# An 85-residue minibinder against a dodecin domain

A phenylalanine near the start of a helix is the landmark of this site on a dodecin domain-containing protein from the Terrabacteria group. Beside the helix runs a β-strand that mixes valines and isoleucine with charged side chains.

Target sequence: MSEKQDHVPGAVVRISEIVGSSPNSFSDAVRNAVQAAAQTVRGIRGVEVIGSNADVDENGNLSLYKVHCKIAFVVER

Starting binder sequence: ERYRFSRRFRRRLRRFLRRIRRRLRRLGLSGPFTLRAVPVSPDRFRVVFTRGDFTFRYTLPKRFNFRVEDQFTEELVDVIVWLAQ

Computed backbone of the complex, before any changes:
């Protein structure tokens, strides 16, 4: 019985924590976080949003949506 | 078991996930995927999307469901499609 894995033998998976933000929505904040990570890494294998919050402006409106993400990606050498 | 969904919440969640699945299939997401929700605490649940080697998880408060679900459904679909390309 062969062992099943999410990545190639010898591959290293790294986890980075990123806070993404957006003035528009939580989902846009997720996209922003992933896009920023993708500029420096490839092989993103997973994204987990573990928390969210927003800033409130002086008028009581949500002004900046924030998401706390864990992003998993493969680093192979 | 100790974080079971109520009957009302389970019904809303089933509708929510069904709408997401329909949109993903209409947008041509190839190959098999799973989309499910699991309870993680008395007040929170997690949506889990898995396709091949990729997993997306989003932990949400149960209270989010008394808001307009259509807009959030669209946001989630857009993120999943974008991630799964």
């Amino acid at each position: 019985m062969s062992e099943k894995q999410d990545h190639v033998p010898g591959a290293v998976v790294r986890i980075s924590e990123i806070v993404g933000s957006s003035p528009n929505s939580f989902s846009d904040a997720v996209r922003n976080a992933v896009q920023a990570a993708a500029q420096t890494v490839r092989g993103i294998r997973g994204v987990e949003v573990i928390g969210s919050n927003a800033d409130v402006d002086e008028n009581g409106n949500l002004s900046l949506y924030k998401v706390h993400c864990k992003i998993a990606f493969v680093v192979e050498r | 078991e100790r974080y079971r969904f109520s009957r009302r919440f389970r019904r809303r969640l089933r509708r929510f996930l069904r709408r997401i699945r329909r949109r993903l299939r209409r947008l041509g997401l190839s190959g098999p995927f799973t989309l499910r929700a699991v309870p993680v605490s008395p007040d929170r649940f997690r949506v889990v999307f898995t396709r091949g080697d990729f997993t997306f998880r989003y932990t949400l408060p149960k209270r989010f469901n008394f808001r307009v679900e259509d807009q959030f459904t669209e946001e989630l679909v857009d993120v999943i499609v974008w991630l799964a390309q």

All structures and binding outcomes described here were computed, and none was measured.

In the starting model, the binder's third strand paired through backbone hydrogen bonds with target R45, V47 and V49, laying binder F54, F56 and Y58 against that stretch. From the binder's second helix, E75 and V79 met target S27, while W82 and L83 gathered around target V34. Each variant was made from the best design so far, called the template.

## Y58->W

Tighter binding was computed for Y58->W. The tyrosine, in the third strand, had rested on target V49, which the tryptophan only grazed. Elsewhere, binder F72 gained contact with target F26 and binder F54 lost contact with target I44. The larger ring may therefore have helped indirectly, by shifting the nonpolar packing around it. This variant became the template.

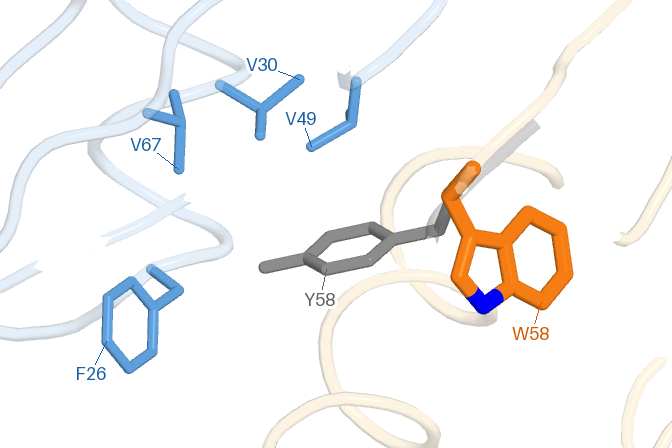
Y58->W near target F26, V30, V49 and V67, with the old side chain gray, the new one orange and target residues blue. Here and below, any dashes link polar atoms that lie close in one sampled model; some don't hold up in repeat predictions, and the text doesn't count them.

## D53->Y

D53->Y was expected to leave the complex essentially unchanged. The aspartate, in a binder loop, had formed a salt bridge with target R45. Tyrosine still lay against that arginine and also reached target D6 and H7, so added surface contact perhaps offset the lost charge pair. The template kept D53.

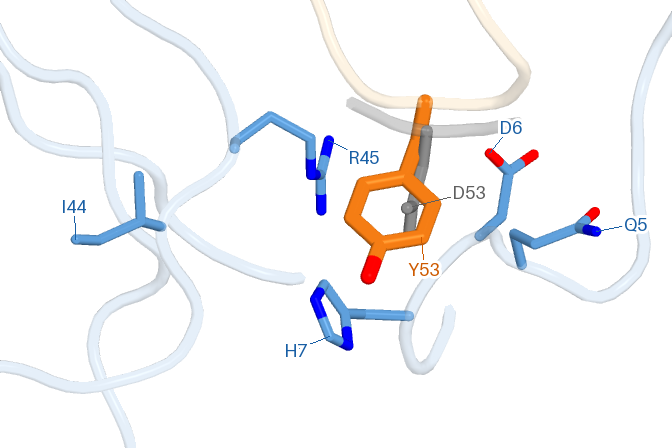
D53->Y with target Q5, D6, H7, I44 and R45.

## W82->Y

Judged against the template, W82->Y diminished predicted binding. The tryptophan, on the second helix, had spanned target R31, V34 and Q35. The variant could not be placed reliably on the target, but a smaller, more polar ring would plausibly cover this helical patch less well. W82 stayed.

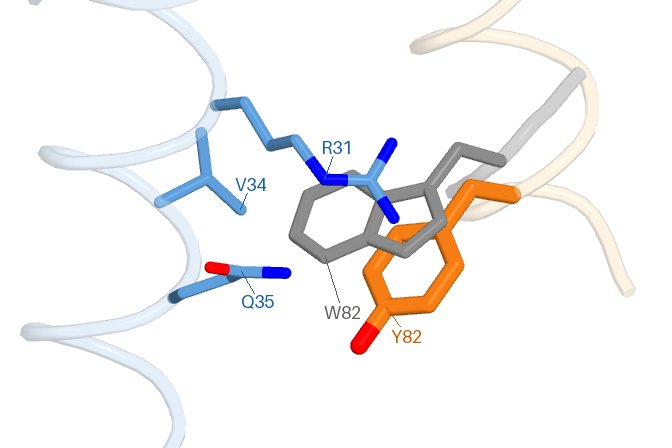
W82->Y with target R31, V34 and Q35.

## R57->Y

The computation gave weaker binding for R57->Y. Binder R57 had made backbone hydrogen bonds to target V47 and V49, and its side chain had lain along target E48 in a salt bridge. No dependable arrangement emerged for the variant, which was dropped. Lost charge or the bulk of a rigid ring beside the glutamate could have been responsible.

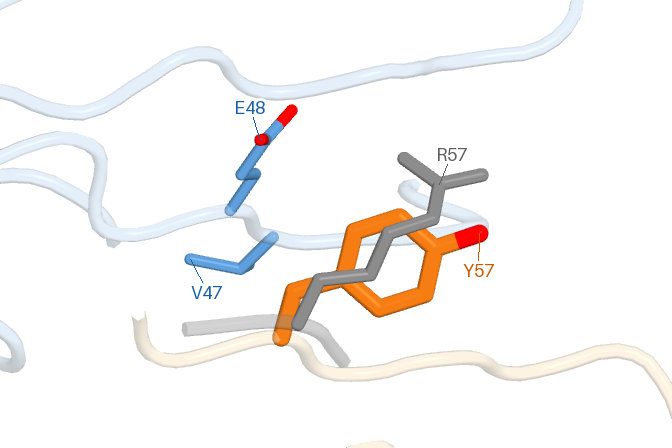
R57->Y with target V47 and E48.

## T50->S/L83->Y

T50->S/L83->Y was expected to weaken the complex greatly. Binder T50, in the second strand, had no persistent target contact, whereas binder L83 sat against target V34. Crowding by tyrosine at this nonpolar spot is a reasonable suspicion, but the variant's binding geometry was uncertain, and serine could also have destabilized the strand. Neither replacement was kept.

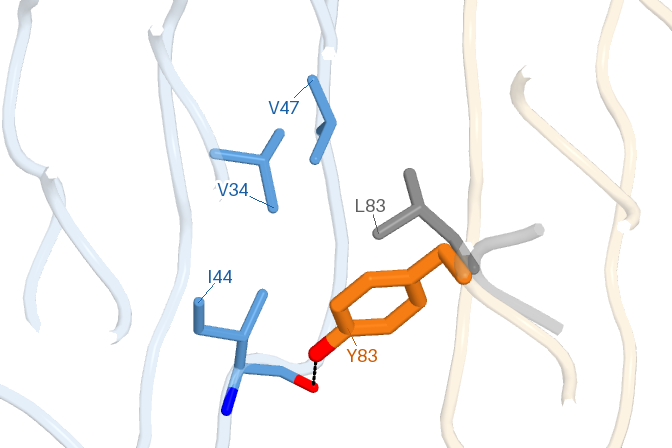
L83->Y with target V34, I44 and V47.

## R57->L/L83->H

Relative to the template, R57->L/L83->H lowered predicted affinity. Leucine could not reproduce the arginine's salt bridge to target E48, and histidine put a polar ring where an aliphatic side chain had met target V34. With no trustworthy model of the complex, either change remained a possible cause. The pair was discarded.

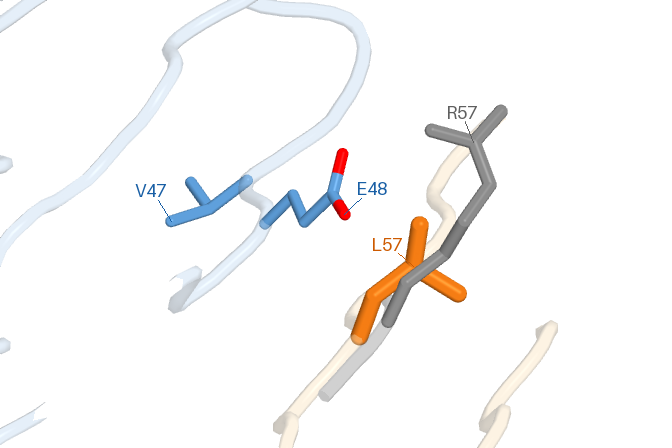
R57->L with target V47 and E48.

## R57->K/L83->Y

Weaker binding was computed for R57->K/L83->Y. Lysine preserved the positive charge that had paired with target E48, yet the binder found no convincing placement. Both variants carrying L83->Y had now fared poorly, which cast suspicion on tyrosine opposite target V34, although it was never tested alone. The template stood.

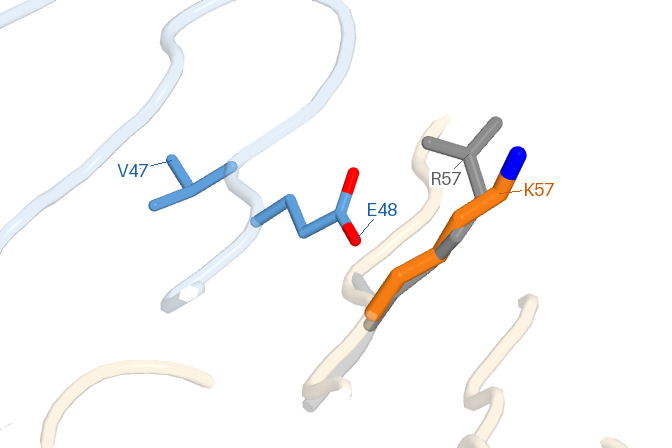
R57->K with target V47 and E48.

## T59->I/D78->N

T59->I/D78->N was expected to strengthen the complex. In the template, binder T59 only brushed target V49 and I50. Isoleucine settled against target I50 and restored the backbone hydrogen bond to target V49 seen in the starting model. Nonpolar and β-branched, it is well suited to a strand lying beside another isoleucine.

On the second helix, D78 had skimmed target R31, and asparagine made similarly light contact with target S27 and R31. Binder W58 now reached target F26 and V30, and binder F54 regained target I44. The contacts suggested a better-seated strand, but the credit could not be divided. Both replacements entered the template.

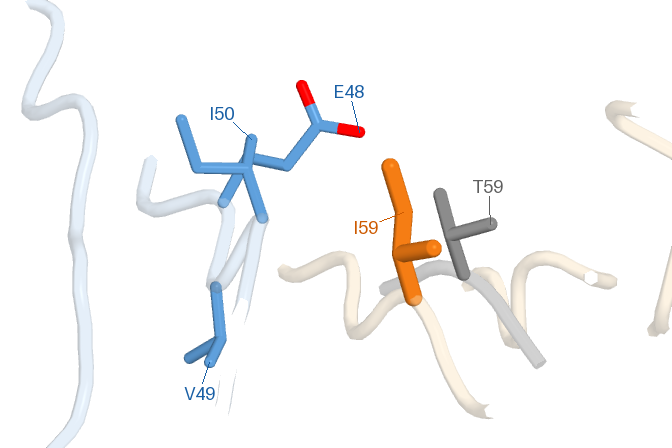
T59->I with target E48, V49 and I50.

## F56->W

Compared with the template, F56->W sharply reduced predicted binding. The phenylalanine, in the middle of the pairing strand, had fitted against target V47 and V49. The variant's position could not be established with confidence. The larger indole probably lacked room between the valines and the binder's own side chains, and F56 was retained.

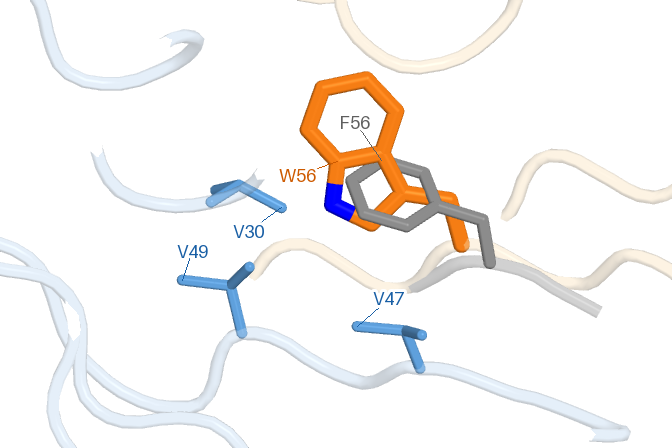
F56->W, laid onto the template's pose, with target V30, V47 and V49.

## V79->A

The computation returned tighter binding for V79->A. The valine, on the second helix, had pressed on target S27 and V30, while alanine scarcely reached the serine. Binder F54 also lost target I44 again. These losses did not explain the gain, although a smaller, helix-favoring residue may have let the two helices sit together more comfortably. A79 was carried forward.

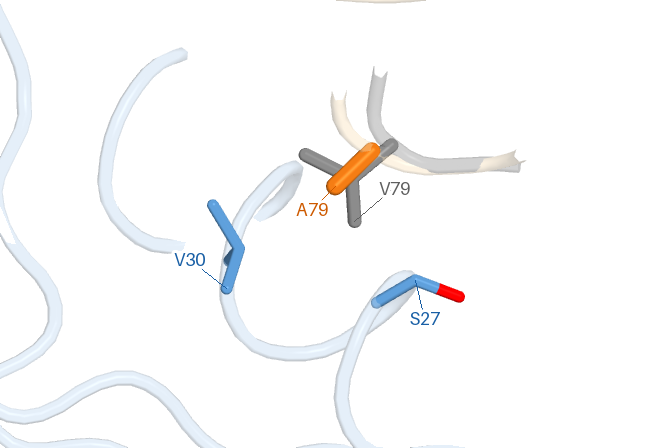
V79->A with target S27 and V30.

## F56->T/W58->V

F56->T/W58->V was expected to weaken the complex severely. Between them, the two binder rings had covered target F26, V30, V47 and V49. Threonine and valine favor strands but were presumably too short to fill this hydrophobic space, and no reliable complex was obtained. Both aromatic residues stayed.

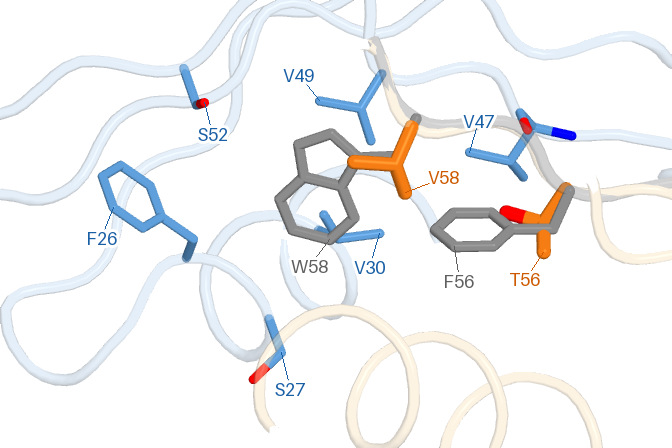
F56->T/W58->V, laid onto the template's pose, with target F26, S27, V30, V47, V49 and S52.

## R57->A/F66->P

Judged against the template, R57->A/F66->P improved predicted binding. By this stage binder R57 no longer formed its salt bridge with target E48. Alanine still touched that glutamate and kept the backbone hydrogen bonds to target V47 and V49, so the modelled strand pairing did not need a long side chain here.

Binder position 66, early in the second helix, had no lasting target contact as either phenylalanine or proline. Proline can suit the beginning of a helix, but the contacts did not reveal which replacement helped. The pair was adopted.

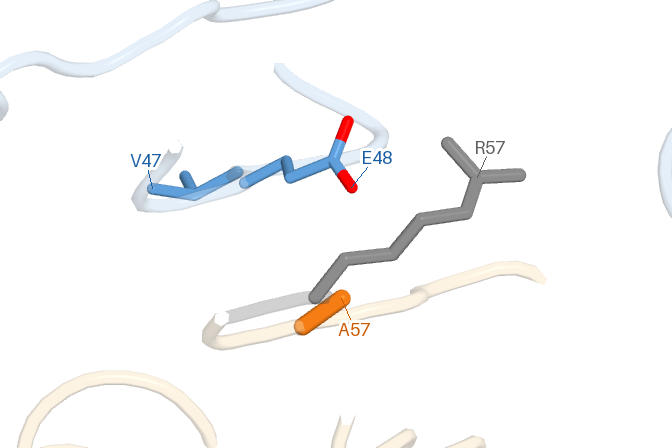
R57->A with target V47 and E48.

## K62->M

Essentially unaltered binding was computed for K62->M. Neither side chain at this binder loop position engaged the target consistently. The salt bridge from binder D53 to target R45 and the contact of binder F72 with target F26 both disappeared without evident cost. The template kept K62.

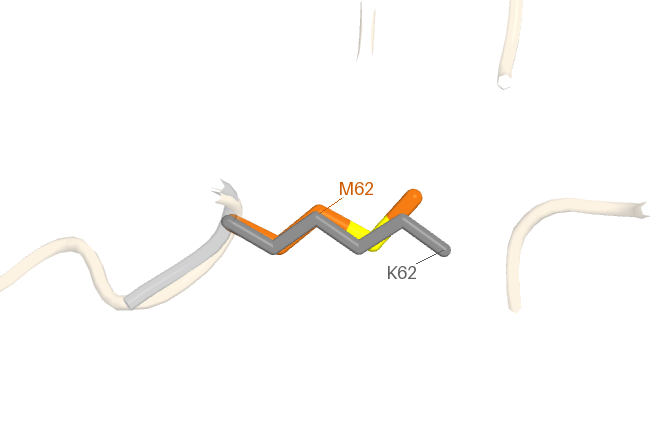
K62->M, with no target residue near enough to be drawn.

## S6->T/T73->I

S6->T/T73->I was expected to leave the complex about as stable as before. Binder positions 6, in a loop, and 73, in the second helix, lacked sustained target contact before and after, which probably explains the indifference. Binder F72 lost its contact with target F26. Neither replacement was taken up.

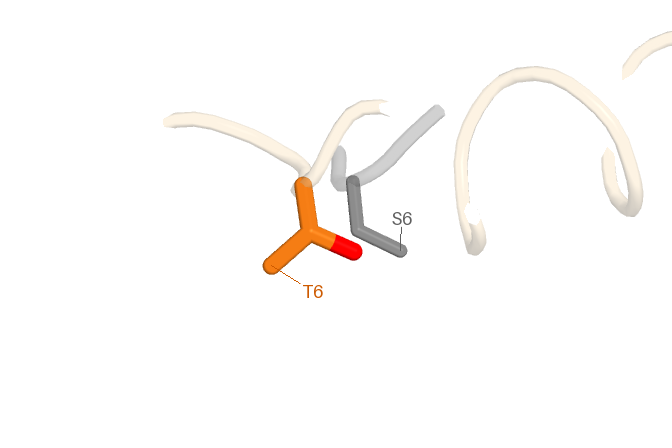
S6->T, with no target residue close enough to appear.

## R51->Q

Against the template, R51->Q made no appreciable difference to predicted binding. This position in the binder's second strand made no regular contact with the target, whether charged or neutral. Nearby, binder D53 lost its salt bridge to target R45, again with little apparent consequence. R51 was retained.

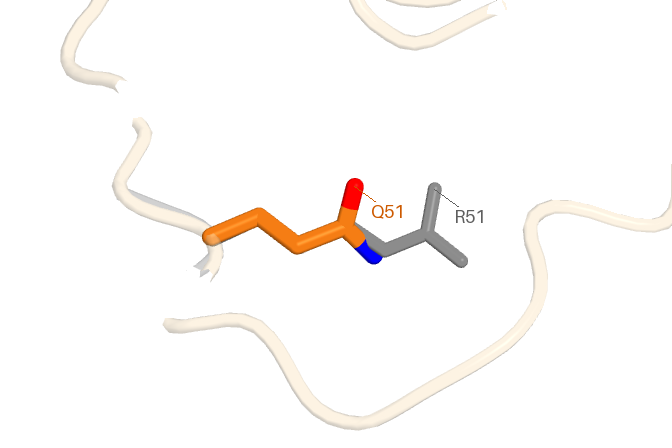
R51->Q, with no target residue within drawing range.

## A57->T/W58->M

Much weaker binding was computed for A57->T/W58->M. Binder A57 had paired with the target strand beside target E48, and binder W58 had bridged from target V49 to target F26 and V30. The variant gave no credible bound structure and was rejected. A flexible methionine may have been a poor substitute for the broad indole, although threonine could have shared the blame.

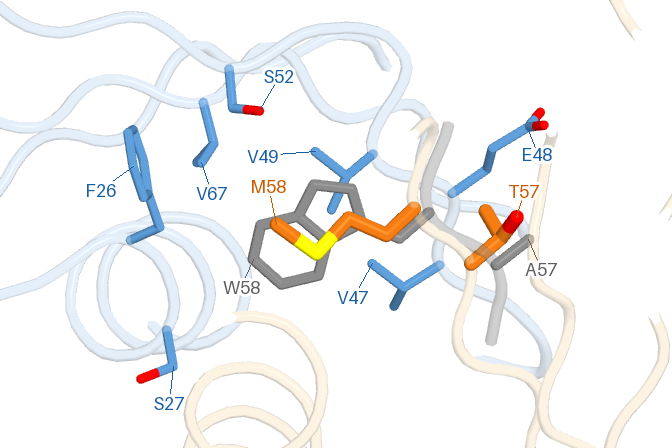
A57->T/W58->M, laid onto the template's pose, with target F26, S27, V47, E48, V49, S52 and V67.

## The resulting design

The best design overall carried R57->A/Y58->W/T59->I/F66->P/D78->N/V79->A. Its interface was modelled with confidence, and its predicted binding was far better than that of the starting design.

Final binder sequence: ERYRFSRRFRRRLRRFLRRIRRRLRRLGLSGPFTLRAVPVSPDRFRVVFTRGDFTFAWILPKRFNPRVEDQFTEELVNAIVWLAQ

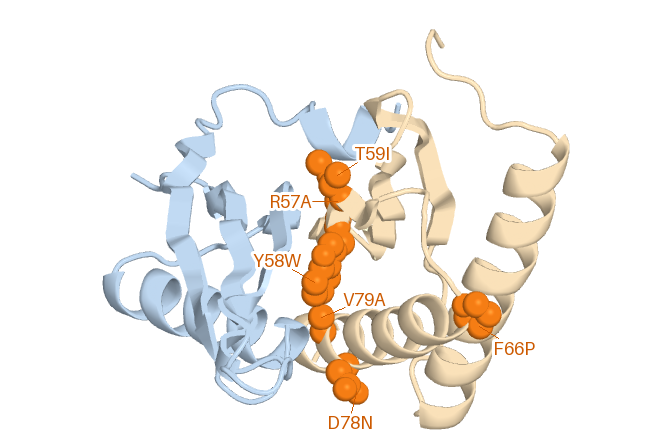
The whole final complex, with the target pale blue, the binder pale orange and the side chains that differ from the start as orange spheres.

## What the target wants from a binder

The predictions favored a binder strand, here positions 55 to 59, hydrogen-bonded to the backbone of target R45, V47 and V49. Its preferred side chains were phenylalanine at 56, against the two valines, and tryptophan at 58, reaching target F26 and V30. Alanine at binder position 57 and isoleucine at 59 completed the favored strand, though each arrived with a second replacement.

On the binder's helix, the models favored a small residue at 79, tryptophan at 82 across target R31, V34 and Q35, and leucine at 83 on target V34. Binder E75 hydrogen-bonded to target S27 and the backbone of target F26, binder R46 paired with target E48, and binder F54 covered target R45 to V47, but none of these three was varied. The salt bridge from binder D53 appeared dispensable.

The binder changes that the predictions argued against were tryptophan at 56 and tyrosine at 57 or 82. On the less direct evidence of paired replacements, they also disfavored shrinking the aromatic residues at 56 and 58 or placing a polar ring at 83.